The surface this binder covers belongs to a histidine kinase from Acetobacteraceae. It is largely helical, bordered by strands and loops, and mixes hydrophobic side chains with charged ones. The binder is a 90-residue miniprotein.

Target sequence, possibly a single domain of the kinase: MTDTAASDFSAESIRNLLGRKRQEKEEERRLYEAKMKAERDKLRAAFMEREVQPEAIERVAAVVWKAIEAGDKEALLFRFPSDWLPDQGRSITNHESNWHAHLDGFAKRAYDYYERELEPRGFQLRVQILDWPGGMPGDVGFFIQWKHSEEL

Starting binder: MSKYYDEELAEKLRKVKSKEEFKKVLDEYFNENFPDFKEILEDHLEILEEPDLTAEQKLEMIAFFLRVMGNGVLDPEDEEYRHLVEVLKQ

Predicted complex (target, then binder):
Amino acid sequence: MTDTAASDFSAESIRNLLGRKRQEKEEERRLYEAKMKAERDKLRAAFMEREVQPEAIERVAAVVWKAIEAGDKEALLFRFPSDWLPDQGRSITNHESNWHAHLDGFAKRAYDYYERELEPRGFQLRVQILDWPGGMPGDVGFFIQWKHSEEL
Amino acid sequence: MSKYYDEELAEKLRKVKSKEEFKKVLDEYFNENFPDFKEILEDHLEILEEPDLTAEQKLEMIAFFLRVMGNGVLDPEDEEYRHLVEVLKQ
Repeated sequence: MTDTAASDFSAESIRNLLGRKRQEKEEERRLYEAKMKAERDKLRAAFMEREVQPEAIERVAAVVWKAIEAGDKEALLFRFPSDWLPDQGRSITNHESNWHAHLDGFAKRAYDYYERELEPRGFQLRVQILDWPGGMPGDVGFFIQWKHSEEL
Repeated sequence: MSKYYDEELAEKLRKVKSKEEFKKVLDEYFNENFPDFKEILEDHLEILEEPDLTAEQKLEMIAFFLRVMGNGVLDPEDEEYRHLVEVLKQ
């Protein structure tokens, strides 16, 4: 009896092999999903602690001039997942007049900076949901606008 | 489209030929635009060395970082995104 390969060859052994390969692929996917979740949690935590830097006005100016060169009427300052807000972006989605009361973390601090430093300089702020993956609110975007000077 | 897109960064990313050049471009971008994020950036550059991640997975995590921290949009449909996947497969 020398045909060991034939004794191992069966539909059952093939099914078992395929089952193990499926389990390995599933485990690899779970490991990646955990790493991605940890990464998103780390960045969420950074966002909650992030401060508006003293150089913010220089950064805003750079962003505005780049947008002007591109022919745009507004410039994106930053974006973040809506589910990082306490209301998951619902007040922004629904256009509620008190939407800014639901801001948190860096978004709250950026809004406060806008009110203190940018609004008195004649800028406007537009905050909007940028996309709807699966029909649900995606990222929130903060845009700076300068509509008054030339048109008025 | 275009208003979410740092064309200067995108042009540099299209010219990247290696993982080390990718790190250099990101480092220069953050030093110039977001110097207060240097420590967070360094943590994310380590993602590029993870042995258990595919090139696509590494780039997905870096793209999310750029989206949130750097105002860089690196969308899978973009030319530089597809290019960087190929660079990271080397």

Every structure and every effect on binding here is computed, and none is measured. At the start, the binder's fourth helix lies against target Tyr32, Met36, Leu43 and Trp84, its third helix meets target Glu39 and Lys42, and the preceding loop reaches target Arg50 and Arg59. All edits are to the binder. Each mutant is built on, and compared with, the incumbent, meaning the design that leads at that point.

The first mutant pairs Phe37→Leu with Ile40→Val, and is predicted to bind better than the starting design. Leu37, in the loop, rests against target Arg50 as phenylalanine did, while Val40, in the third helix, still grazes target Leu43 but no longer reaches Ala46. Binder Asp36 gains a salt bridge to target Arg50 and binder Asn71 meets target Leu76, though binder Asp43 loses its bridge to target Lys42. Smaller side chains may let the loop settle around the arginine, but neither edit can be credited alone. Both are carried forward in the new incumbent.

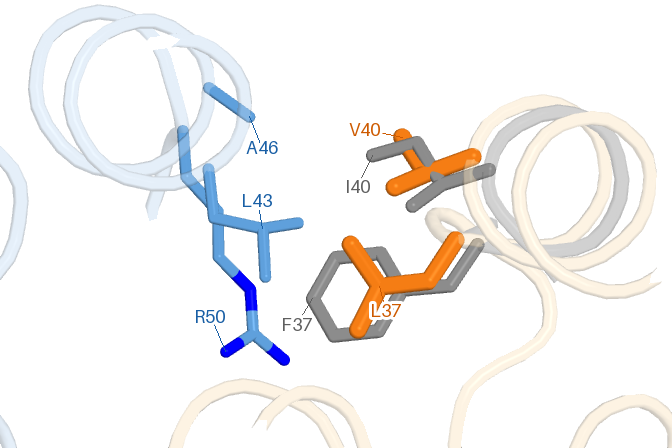
Phe37→Leu and Ile40→Val beside target Leu43, Ala46 and Arg50, with old side chains in gray, new ones in orange and target residues in blue. Here and below, any dashes link polar atoms that lie close in one sampled model; the text counts only contacts that most of the models share.

Think of Phe34→Arg with Leu37→Tyr as a large downgrade to predicted binding. Position 34 gives up its contact with target Arg59 and brings a positive charge near target Arg50, so repulsion is a plausible cause. Tyr37 keeps contact with Arg50 and adds a hydrogen bond, yet its bulk could also contribute to the loss. The incumbent stays.

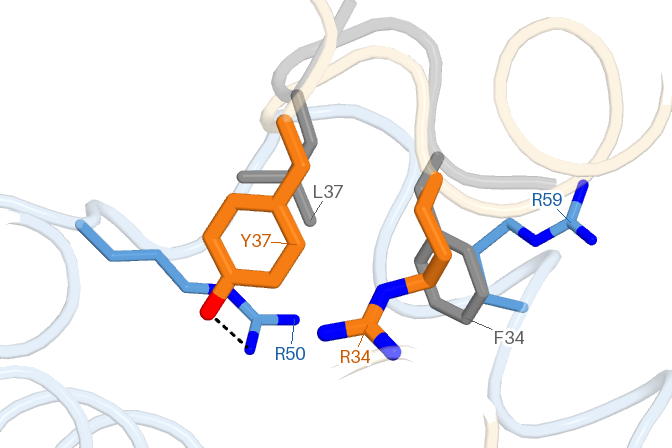
Phe34→Arg and Leu37→Tyr, shown with target Arg50 and Arg59.

The Met61→Trp mutant is modelled to bind far less strongly than the incumbent. From the fourth helix, methionine spans target Tyr32, Met36 and Glu39. Tryptophan keeps the latter pair but loses Tyr32, and nearby binder Phe64 parts from target Met36. A slim, flexible chain seems to fit this spot in a way a broad, rigid ring cannot.

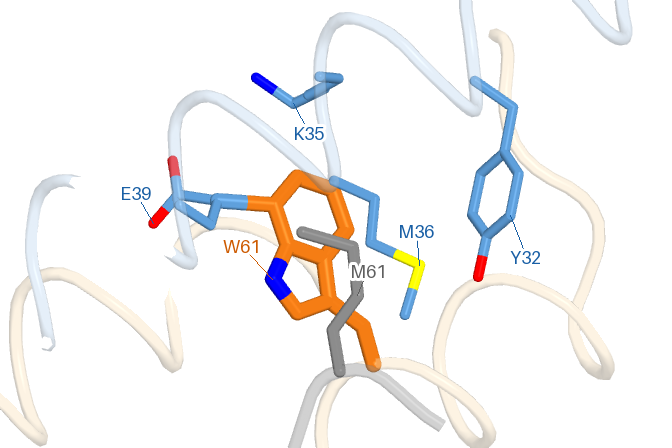
Met61→Trp, shown with target Tyr32, Lys35, Met36 and Glu39.

The affinity predicted for Gln57→Val trails that of the incumbent. Valine still touches target Tyr32 from the fourth helix, but binder Leu53 and Met61 both lose that ring, and binder Phe64 loses target Met36. Short and branched next to the backbone, valine is less at home in a helix than glutamine and may disturb how its neighbours sit.

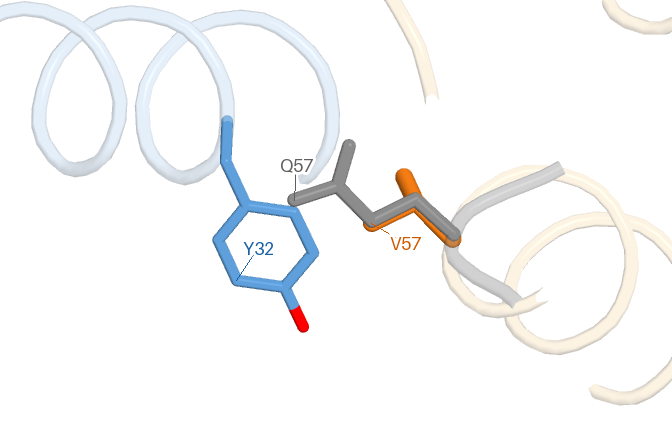
Gln57→Val beside target Tyr32.

Were the binder to take on Leu37→Ser and Glu60→Tyr, the expected result would be a heavy loss of binding. Serine only skims target Arg50, where leucine made firm contact. In the fourth helix, Glu60 both leans on target Tyr32 and hydrogen-bonds to it, whereas Tyr60 abandons it for target Met36. Binder Met61 also loses Tyr32. With separate parts of the interface disturbed together, the blame cannot be divided.

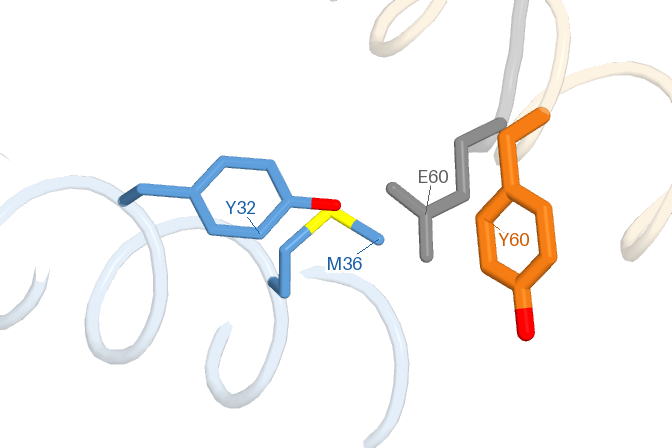
Glu60→Tyr, shown with target Tyr32 and Met36.

Tyr4→His against the incumbent: predicted binding is about equivalent. In the incumbent, this tyrosine in the N-terminal loop touches target Leu76, Leu130 and Phe143, and the smaller histidine retains only Leu76. The wider reach apparently adds little. The edit is not kept.

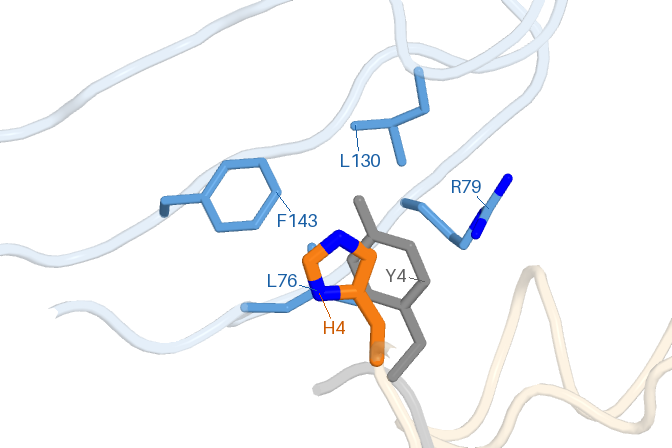
Tyr4→His, shown with target Leu76, Arg79, Leu130 and Phe143.

Think of Lys3→Tyr as a roughly neutral edit for computed binding. Lys3 formed a salt bridge with target Glu74 in the starting design, but has no lasting partner in the incumbent. Tyrosine merely brushes target Phe143, probably too lightly to matter, and the lysine stays.

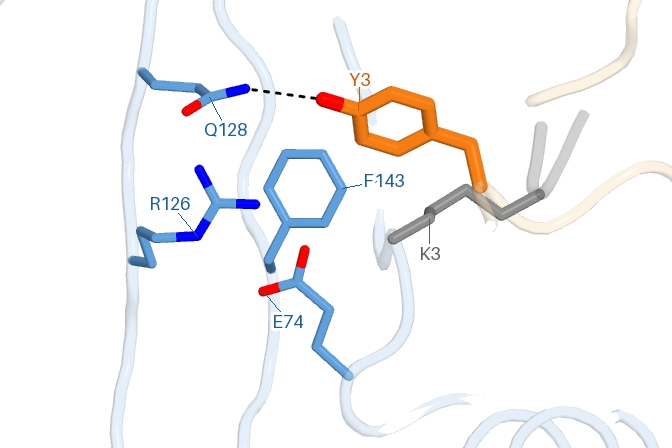
Lys3→Tyr, shown with target Glu74, Arg126, Gln128 and Phe143.

The His44→Gln mutant is modelled to bind more strongly than the incumbent. From the third helix, glutamine preserves histidine's hydrogen bond to target Glu39 and its contact with target Leu43, while no longer pressing against Glu39. Binder Glu50 loses its salt bridge to target Lys35. The contacts do not explain the gain, though a flexible amide may make the hydrogen bond more comfortably than a ring. Gln44 joins Leu37 and Val40 in the new incumbent.

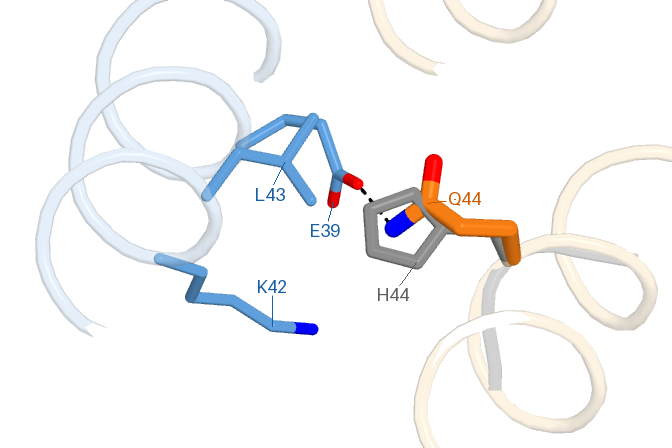
His44→Gln, shown with target Glu39, Lys42 and Leu43.

The affinity predicted for Phe34→Gln with Leu41→Val roughly equals that of the incumbent. Gln34 maintains the loop's contact with target Arg59 and adds a hydrogen bond to target Arg50. Position 41, in the third helix, has no regular target partner with either side chain. An aromatic ring therefore looks optional at 34, but neither edit is kept.

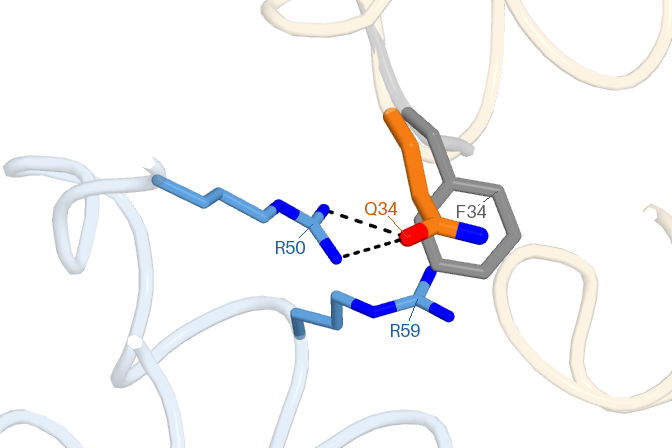
Phe34→Gln, shown with target Arg50 and Arg59.

Were the binder to take on Glu7→Pro, little change in binding would be expected. Neither side chain engages the target from this spot in the first helix. Proline often disrupts helices but is more easily accommodated near their start, which may be why it passes here. The incumbent stays.

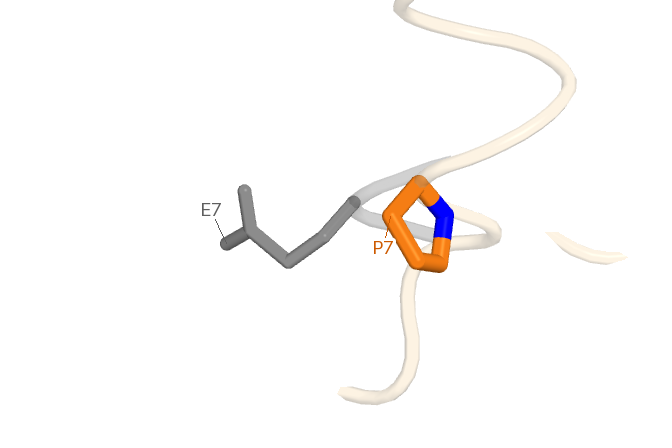
Glu7→Pro, with no target residue close enough to be drawn.

Arg82→Lys against the incumbent: computed binding is about equivalent. The edit conserves a positive charge in the fifth helix, clear of the target. The bridge between binder Glu50 and target Lys35 returns without evident benefit, and the edit is set aside.

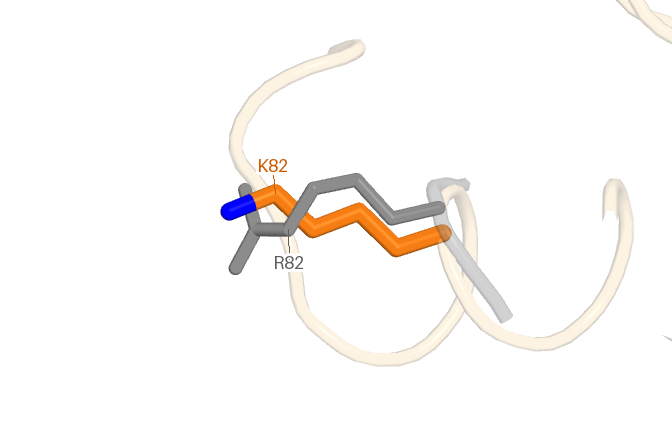
Arg82→Lys, with no target residue near enough to show.

Think of Leu37→Asn as a severe downgrade to predicted binding. Asparagine makes only glancing contact with target Arg50. The effect spreads, as binder Gln44 loses target Leu43 and binder Met69 loses target Ala46 and Phe47. This edit isolates position 37, and suggests that leucine's nonpolar surface, which suits the hydrocarbon stem of an arginine, helps seat the surrounding interface. The earlier serine mutant fits that reading.

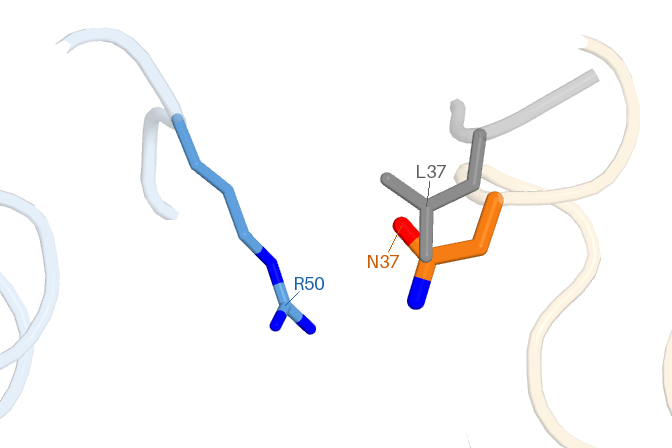
Leu37→Asn beside target Arg50.

The Lys3→Glu mutant is modelled to bind about as strongly as the incumbent. Neither residue holds on to the target, so reversing the charge at this loop position seems to matter as little as adding a ring did. The edit is not kept.

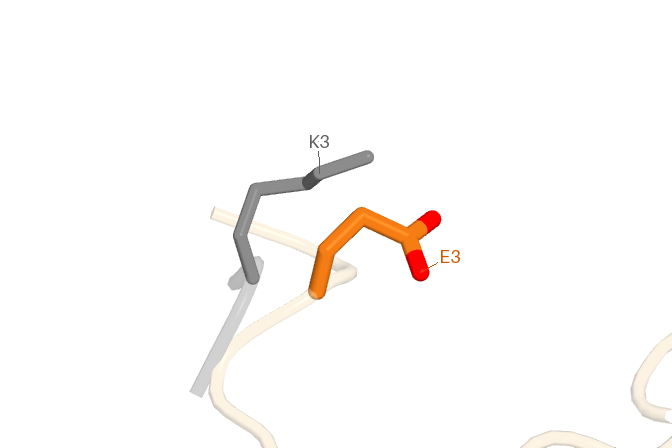
Lys3→Glu, with no target residue close enough to be drawn.

The affinity predicted for Arg67→Pro falls far below that of the incumbent. Arginine lies against target Arg79 and forms a salt bridge with target Asp139, despite sitting near the positive target Arg40. Proline keeps only the Arg79 contact, while binder Phe64 loses target Met36 and binder Val68 loses target Pro81. Proline also lacks the backbone hydrogen that a helix needs, so the loss could reflect a distorted fourth helix, the missing bridge, or both.

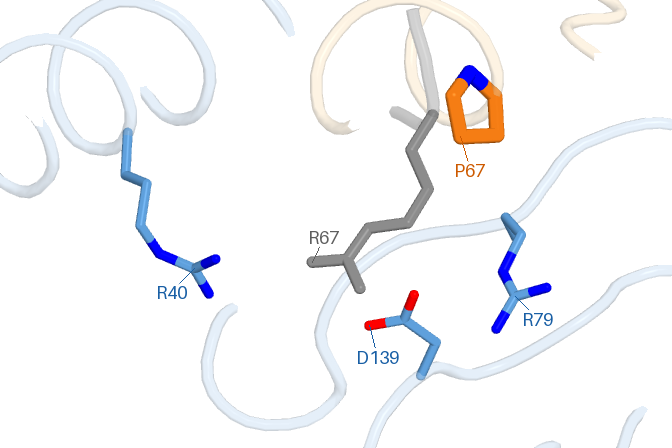
Arg67→Pro, shown with target Arg40, Arg79 and Asp139.

Were the binder to take on Phe64→His, predicted binding would hardly change. Phenylalanine reaches from the fourth helix to target Met36, Arg40, Leu43, Pro81 and Trp84, and histidine retains only Arg40. Binder Glu60 picks up Met36 and binder Met69 picks up Trp84, which may compensate. The result also cautions against blaming earlier losses on Phe64 parting from Met36. The incumbent stays.

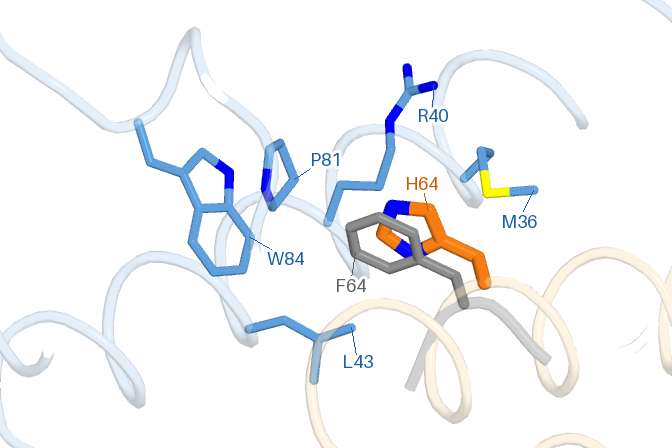
Phe64→His, shown with target Met36, Arg40, Leu43, Pro81 and Trp84.

Glu8→Asp with Phe34→Gln against the incumbent: predicted binding is about equivalent. Asp8, in the first helix, lightly touches target Lys66, where glutamate had no regular partner. Gln34 again hydrogen-bonds to target Arg50, this time without the contact to target Arg59. The exchange brings no apparent advantage, and neither edit is kept.

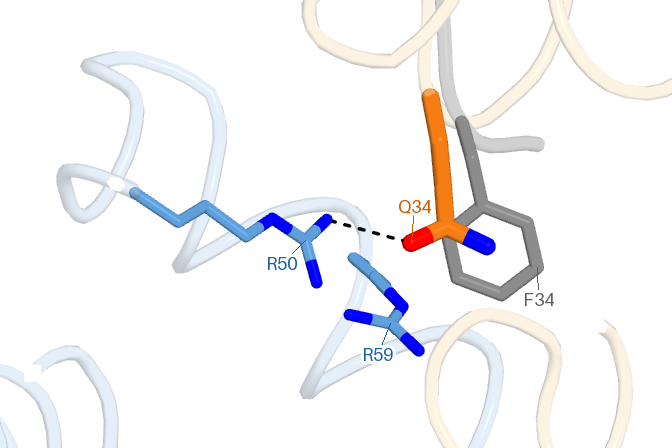
Phe34→Gln, shown with target Arg50 and Arg59.

The best design overall carries Phe37→Leu, Ile40→Val and His44→Gln. It is predicted to bind better than the starting design, and its interface is modelled with confidence.

Final binder: MSKYYDEELAEKLRKVKSKEEFKKVLDEYFNENFPDLKEVLEDQLEILEEPDLTAEQKLEMIAFFLRVMGNGVLDPEDEEYRHLVEVLKQ

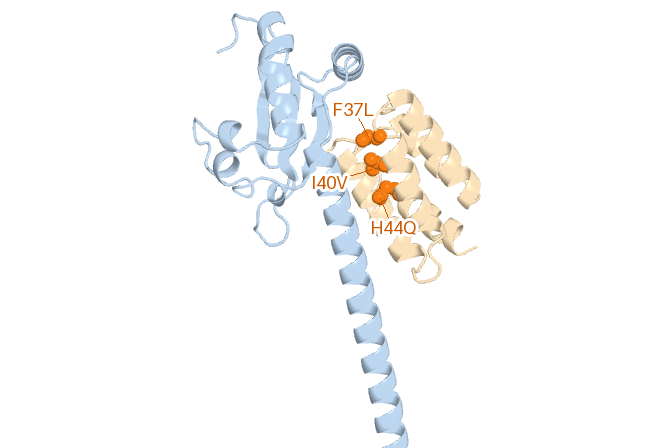
The whole final complex, with the target in pale blue, the binder in pale orange and the side chains that differ from the start as orange spheres.

Against this target, the predictions favor a nonpolar side chain at binder position 37 to lie along target Arg50, with leucine the preferred choice and Val40 accompanying it. Short polar residues at 37 are best avoided. Position 34 appears to accept phenylalanine or neutral glutamine, while arginine is suspect so near the target's own arginines. At 44, glutamine is favored over histidine as the hydrogen-bond partner for target Glu39.

Along the fourth helix, the predictions favor keeping binder Gln57, Glu60 and Met61 gathered around target Tyr32, although Glu60 is never changed alone. They disfavor valine at 57, tryptophan at 61 and proline at 67, where arginine supplies a salt bridge to target Asp139. Binder Phe65, Val68 and Met69 cover the hydrophobic patch around target Leu43, Ala46, Phe47 and Trp84, but their requirements are untested. Position 64 accepts histidine despite phenylalanine's broad reach, and the edits tried at 3, 4, 7, 8, 41 and 82 make little predicted difference. What this surface appears to want most is nonpolar cover for Arg50, a flexible polar partner for Glu39 and an undistorted helix fitted closely to Tyr32.